User: The target is the large ribosomal subunit protein uL22 from the Patescibacteria group: MANASAKLSNYRQSPRKVRLVADLVRGKRTDVALALLTHLPKRAAEPMAKLIRSALANARSKHVSSNELVISRIEVGQGIVFKRFMPRARGKASPIRKKTSHITLELSQPAPAKK

The starting design is a 67-residue minibinder: GDDEEDEEMVRYLLSRIRMLRRMVRAGGPGVEEMRDSIRTLARLTRRILREADLPPELVAEARRVLQ

Here is the predicted structure of the unmutated complex.
Amino acid sequence: MANASAKLSNYRQSPRKVRLVADLVRGKRTDVALALLTHLPKRAAEPMAKLIRSALANARSKHVSSNELVISRIEVGQGIVFKRFMPRARGKASPIRKKTSHITLELSQPAPAKK
Amino acid sequence: GDDEEDEEMVRYLLSRIRMLRRMVRAGGPGVEEMRDSIRTLARLTRRILREADLPPELVAEARRVLQ
Repeated sequence: MANASAKLSNYRQSPRKVRLVADLVRGKRTDVALALLTHLPKRAAEPMAKLIRSALANARSKHVSSNELVISRIEVGQGIVFKRFMPRARGKASPIRKKTSHITLELSQPAPAKK
Repeated sequence: GDDEEDEEMVRYLLSRIRMLRRMVRAGGPGVEEMRDSIRTLARLTRRILREADLPPELVAEARRVLQ
């Protein structure tokens, strides 16, 4: 079904922020996705591009043609959560929870062209 | 912070939408993929507008571009 995949675990950004980047690239050809990520002003852009390149390398090692692969599936789940202290007004700090994300990405051949 | 990233993201998305619309009007190969990309970028922009606190000027600009 999927031709290749790659994963990134416990990436230090919340799933909400990572999903914005995931939604940008879902369903795109890998070349289009990498181009969209190149100048994106989001911290998750570079790790996502690296993940796409890893999946492409996995496809090549399996002798799958990497031309025209599309991002057929991308899922973002919650990873571990850790605590940090954030400065607040009036000089007080309070604990906050810092979420991490699991990113799973699959590449597949595009659907057949319309008849 | 997060608000600054969201503001930069919206500015990027609007710039990209404007460019793709010009390319679609000019025609050529890949027009359908460009239209699909415009729809994706517009949807993502609208989501950020609902969820983030953005400068009113940027919100107004985004609404004009997304019409």

Which part of the target matters here?

Reply: The site includes the target's basic Arg16 and Lys17, acidic Asp23, and a largely nonpolar patch of Leu20, Leu24, Leu36, Thr38, His39, Leu40, Pro41 and Ala44. Leu40 and Pro41 lie in a loop, the rest in helices. Every structure and binding outcome here is computed, not measured.

User: The first trial is S37K, in the binder's second helix. Does it bind better or worse than the start?

Reply: The start has no reliable placement on the target, so Ser37 has no known partner. The variant is predicted to bind worse. It is also unplaced, leaving the reason unclear, and the start remains the parent sequence.

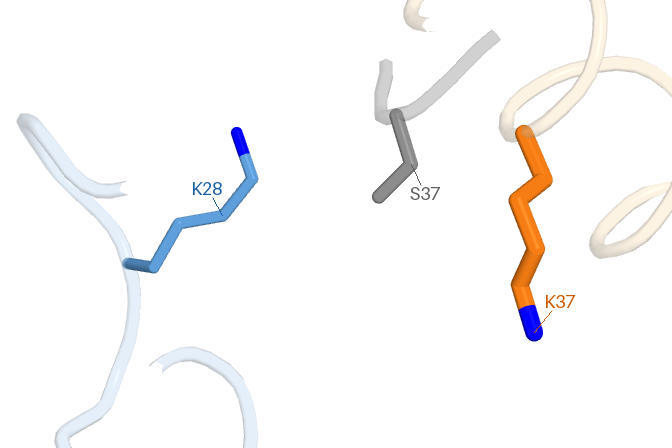
S37K near target Lys28, with the old side chain gray, the new one orange and target residues blue. These views use one predicted model apiece and draw its polar contacts as dashes; some don't hold up in repeat predictions, and the text doesn't count them.

User: Would E8R, in the first helix, compromise the hold?

Reply: Glu8 has no assignable contacts either, and the predicted hold stays about the same. Reversing this charge does not settle the binder, and the edit is dropped.

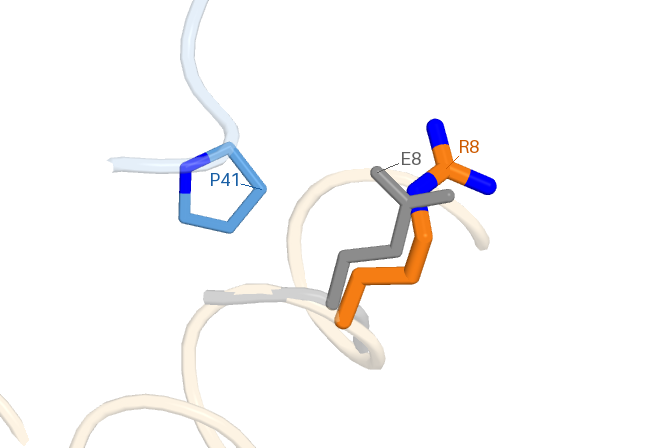
E8R with target Pro41.

User: Do L44I and E51R together leave affinity intact?

Reply: Neither second-helix residue has a defined partner yet. Predicted affinity is about unchanged and the binding position stays uncertain, so neither edit is kept.

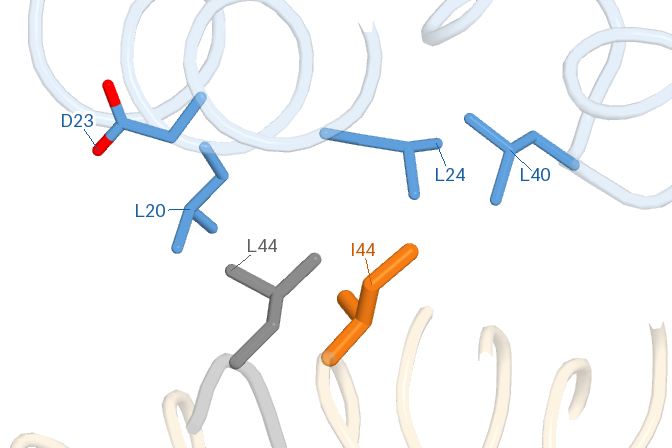
L44I with target Leu20, Asp23, Leu24 and Leu40.

User: Would E51K alone, at that same glutamate, bind weaker or stronger?

Reply: Much stronger, by prediction, and this becomes the parent sequence. The binder now takes a defined position, yet Lys51 makes no lasting contact with the target. The contacts do not explain the gain, and positive charge alone is a doubtful explanation, since arginine here brought none alongside L44I.

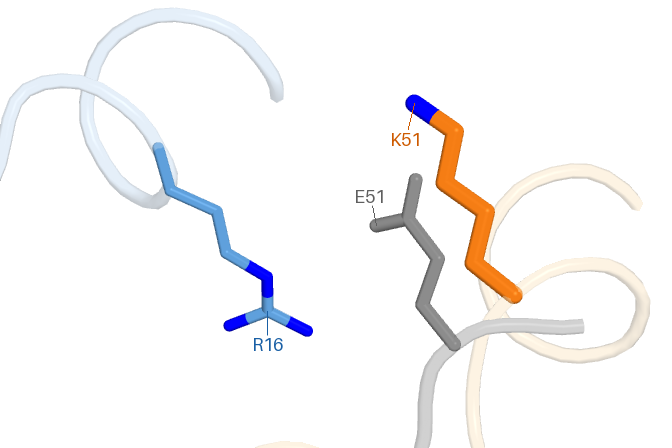
E51K with target Arg16.

User: Binder Leu41, in the second helix, rests against target His39. Is L41P better or worse?

Reply: Far worse in the prediction, and the binder loses its defined position. Proline probably disrupts the helix while removing a nonpolar contact.

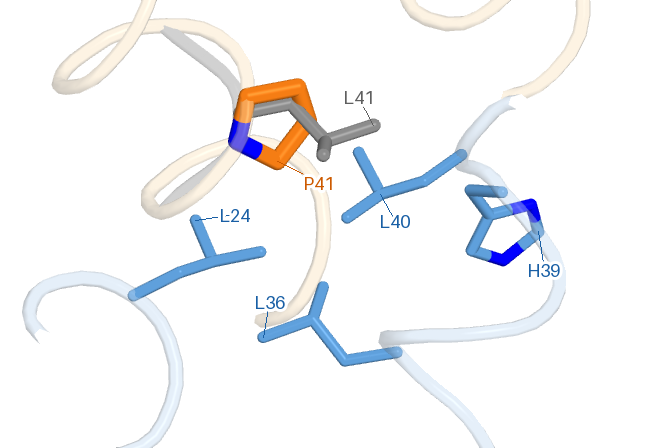
L41P laid onto the earlier design's pose, with target Leu24, Leu36, His39 and Leu40.

User: Binder Asp2, at the start of the first helix, only grazes target Arg16. Would D2L compromise the hold?

Reply: Yes, the predicted hold suffers badly, with no dependable placement left. Even with little direct contact, an acid may suit this basic corner of the target and help stabilize the helix's first turn. Leucine offers neither benefit.

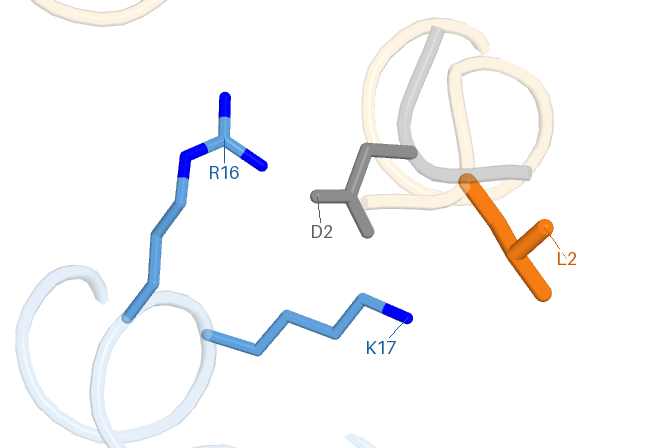
D2L with target Arg16 and Lys17.

User: Binder Met9, in the first helix, lies against target Pro41. Does M9Q leave affinity intact?

Reply: No, predicted affinity drops sharply and the docking becomes uncertain. Glutamine is similar in length, but its polar amide is probably a poor partner for the nonpolar proline ring.

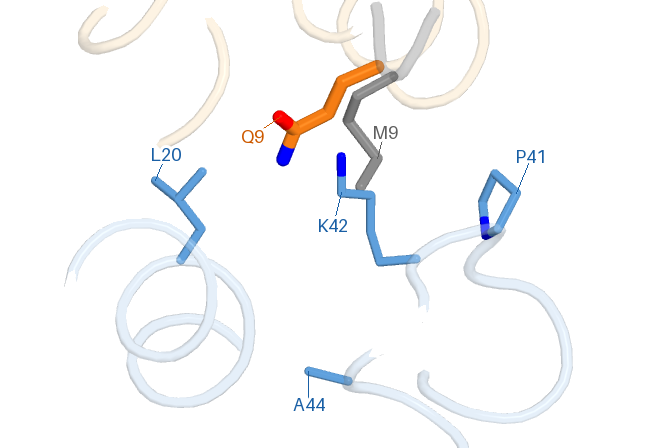
M9Q with target Leu20, Pro41, Lys42 and Ala44.

User: The binder's own Arg16 leans on target His39 and hydrogen-bonds to it. Would R16P bind weaker or stronger?

Reply: It is expected to be much weaker, with no settled arrangement. Proline removes the long side chain and probably distorts the first helix, and either could be responsible.

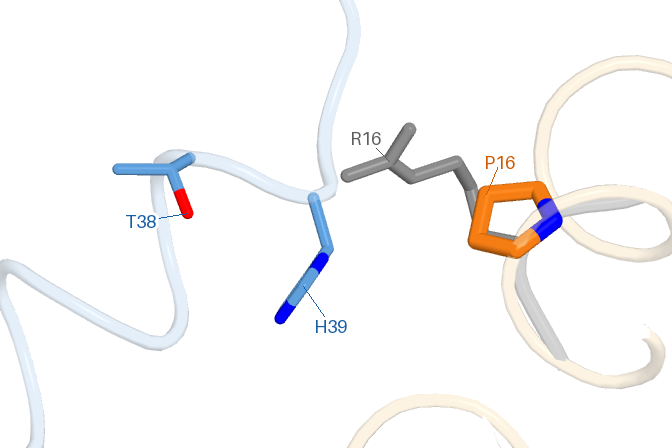
R16P laid onto the earlier design's pose, with target Thr38 and His39.

User: Binder Asp6 forms a salt bridge with target Arg16, while binder Arg16 meets target His39. Are D6R and R16S together better or worse?

Reply: They are predicted to be far worse, and the binder has no clear placement. Arg6 would face a like charge, and serine offers the histidine less surface, but the two effects cannot be separated.

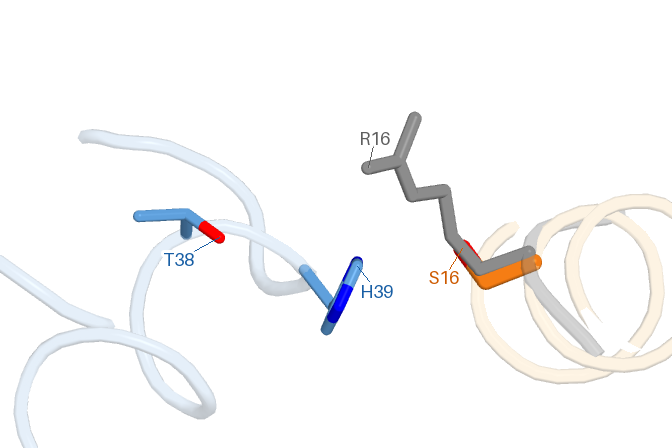
R16S laid onto the earlier design's pose, with target Thr38 and His39.

User: Binder Thr40, in the second helix, touches target Leu24 and Leu36. Would T40A compromise the hold?

Reply: Unlikely; the predicted hold tightens greatly, and this becomes the parent sequence. Ala40 keeps only the contact with target Leu36. Alanine favors a helix and has no hydroxyl to bury among leucines, which may outweigh the lost contact.

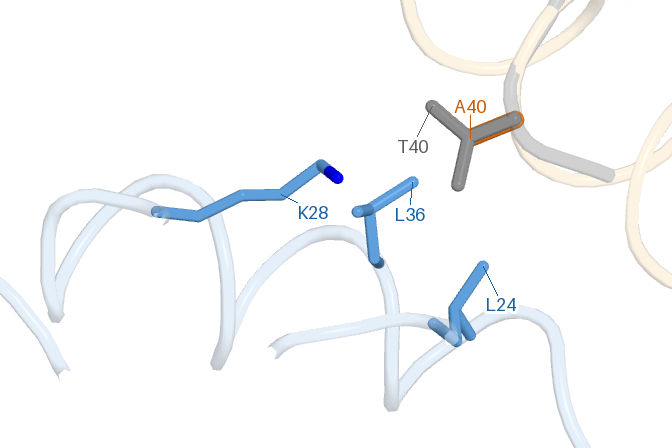
T40A with target Leu24, Lys28 and Leu36.

User: Binder Met9 still sits against target Pro41. Does M9A leave affinity intact?

Reply: No, computed affinity falls steeply and the placement becomes unreliable. Alanine is nonpolar but short, so together with glutamine it suggests this position needs both reach and hydrophobicity.

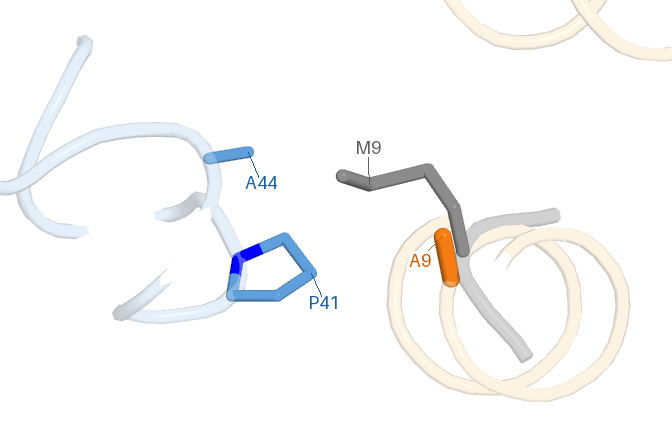
M9A with target Pro41 and Ala44.

User: Binder Leu20 and Leu41, one from each helix, both contact target His39. Would L20E with L41I bind weaker or stronger?

Reply: Much weaker, the prediction says, with no stable docking. Glutamate brings charge into a nonpolar contact and isoleucine branches closer to the backbone, so either might spoil the fit.

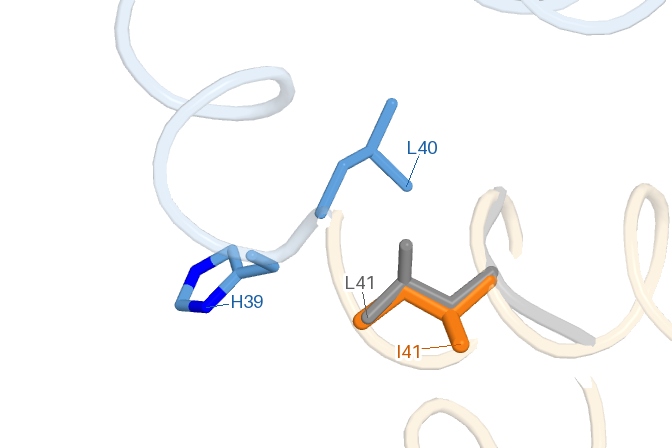
L41I laid onto the earlier design's pose, with target His39 and Leu40.

User: In this parent sequence, binder Asp2 forms a salt bridge with target Lys17, and binder Asp6 with target Arg16. Are D2E and D6Y together better or worse?

Reply: Far worse by prediction, and the binder's position is again uncertain. Glutamate keeps its charge while tyrosine cannot form a salt bridge, making D6Y the likelier cause, though neither is tested alone.

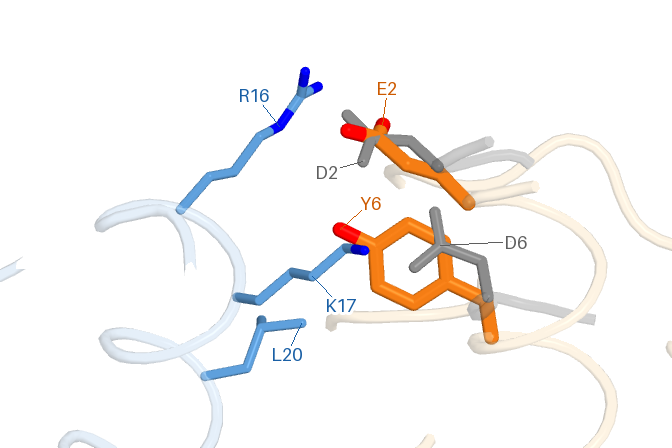
D6Y and D2E with target Arg16, Lys17 and Leu20.

User: Would L41F compromise the hold, given binder Leu41's contact with target His39?

Reply: Yes, the modelled hold weakens greatly and no clear arrangement emerges. Phenylalanine is hydrophobic too, so the position probably depends on leucine's size and shape.

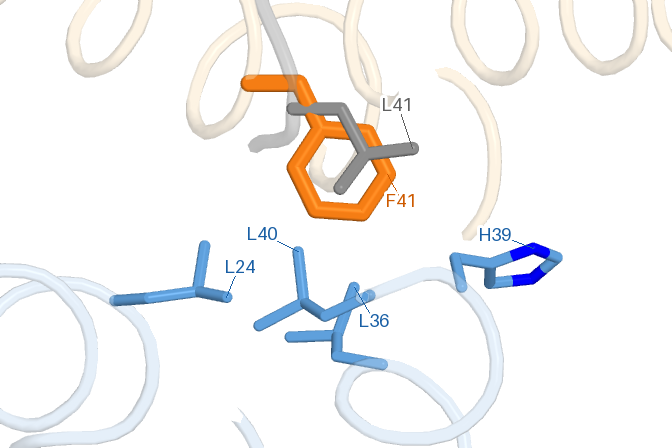
L41F with target Leu24, Leu36, His39 and Leu40.

User: Does M9N, replacing the binder methionine against target Pro41, leave affinity intact?

Reply: No, predicted affinity drops heavily, and the binder is left unplaced. Asparagine is both shorter and polar, combining the apparent faults of alanine and glutamine.

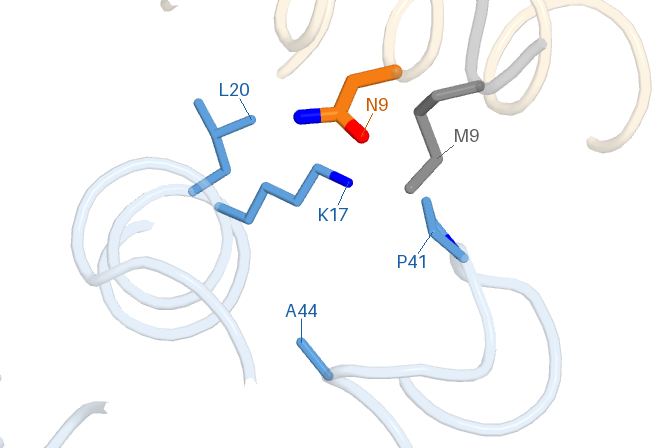
M9N with target Lys17, Leu20, Pro41 and Ala44.

User: Binder Tyr12, in the first helix, covers target Leu40 and Pro41. Binder Arg47, in the second, lies against target Asp23 and forms a salt bridge with it. Would Y12T with R47Q bind weaker or stronger?

Reply: Stronger, according to the prediction, and both edits enter the parent sequence. Thr12 keeps both loop contacts, Gln47 only brushes target Leu20 and Asp23, and binder Glu8 now reaches target Pro41. The smaller threonine may let the helix settle closer to the loop, but neither edit can be credited alone.

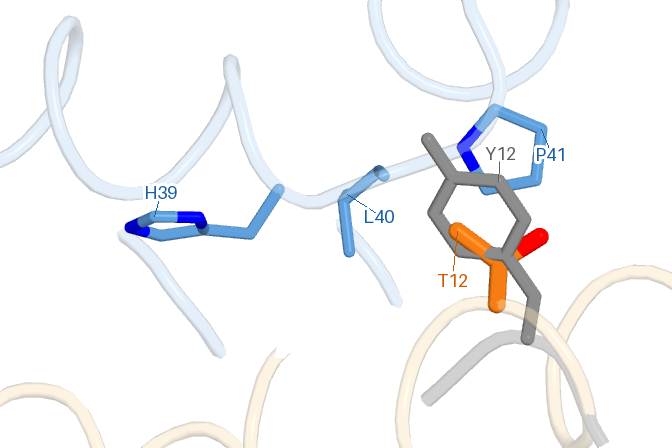
Y12T with target His39, Leu40 and Pro41.

User: Binder Leu44, in the second helix, nestles against target Leu20. Is L44S better or worse?

Reply: It is predicted to be far worse, with no trustworthy placement. Small, polar serine probably leaves a gap where two leucines met.

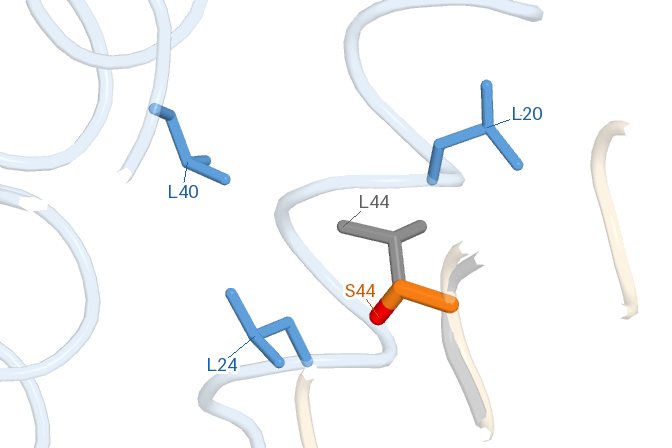
L44S laid onto the earlier design's pose, with target Leu20, Leu24 and Leu40.

User: Binder Arg16 rests on target His39, while binder Ala52, in a loop, has no lasting target contact. Would R16S with A52G compromise the hold?

Reply: Yes, the predicted hold is much poorer. Yet Ser16 touches and hydrogen-bonds to target His39, and binder Leu41 gains a contact with target Leu36, while Gly52 stays uninvolved. The contacts do not explain the loss. Arginine's missing bulk or glycine's flexibility could contribute.

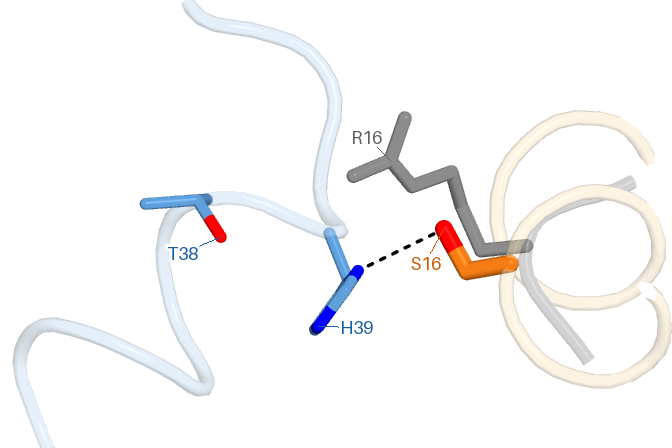
R16S with target Thr38 and His39.

User: Which design is best overall?

Reply: The one carrying E51K, T40A, Y12T and R47Q, which has a confidently modelled interface and is predicted to bind far better than the start: GDDEEDEEMVRTLLSRIRMLRRMVRAGGPGVEEMRDSIRALARLTRQILRKADLPPELVAEARRVLQ

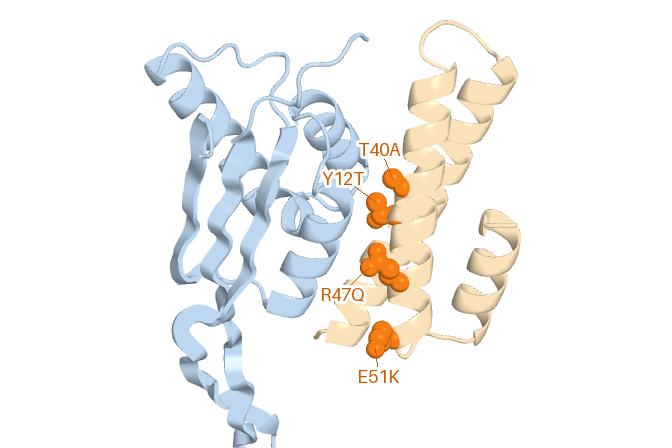
The final complex, with the target pale blue, the binder pale orange and side chains that differ from the start as orange spheres.

User: What does this target want from a binder?

Reply: The predictions favor two intact helices that present acids to the target's basic corner and well-fitted nonpolar side chains to the neighboring patch. Binder Asp2, Glu5 and Asp6 form salt bridges with target Lys17, and the two aspartates also pair with target Arg16.

On the patch, the predictions favor a long hydrophobic residue at binder position 9, where methionine meets target Pro41 and Ala44. Binder Glu8, Thr12 and Leu13 line the target's Leu40 and Pro41 loop. Binder Arg16, Leu20 and Leu41 surround target His39, while binder Leu44 and Ile48 cover target Leu20. Small alanine is favored over threonine at binder position 40, against target Leu36. Lys51 helps for reasons the contacts do not show, and the salt bridge to target Asp23 appears dispensable, at least alongside Y12T.

The predictions argue against losing the acids at binder positions 2 and 6, short or polar residues at 9, phenylalanine at 41, serine at 44, and proline within either helix. Replacing binder Arg16 or Leu20 also looks risky, though that evidence comes only from proline or paired edits.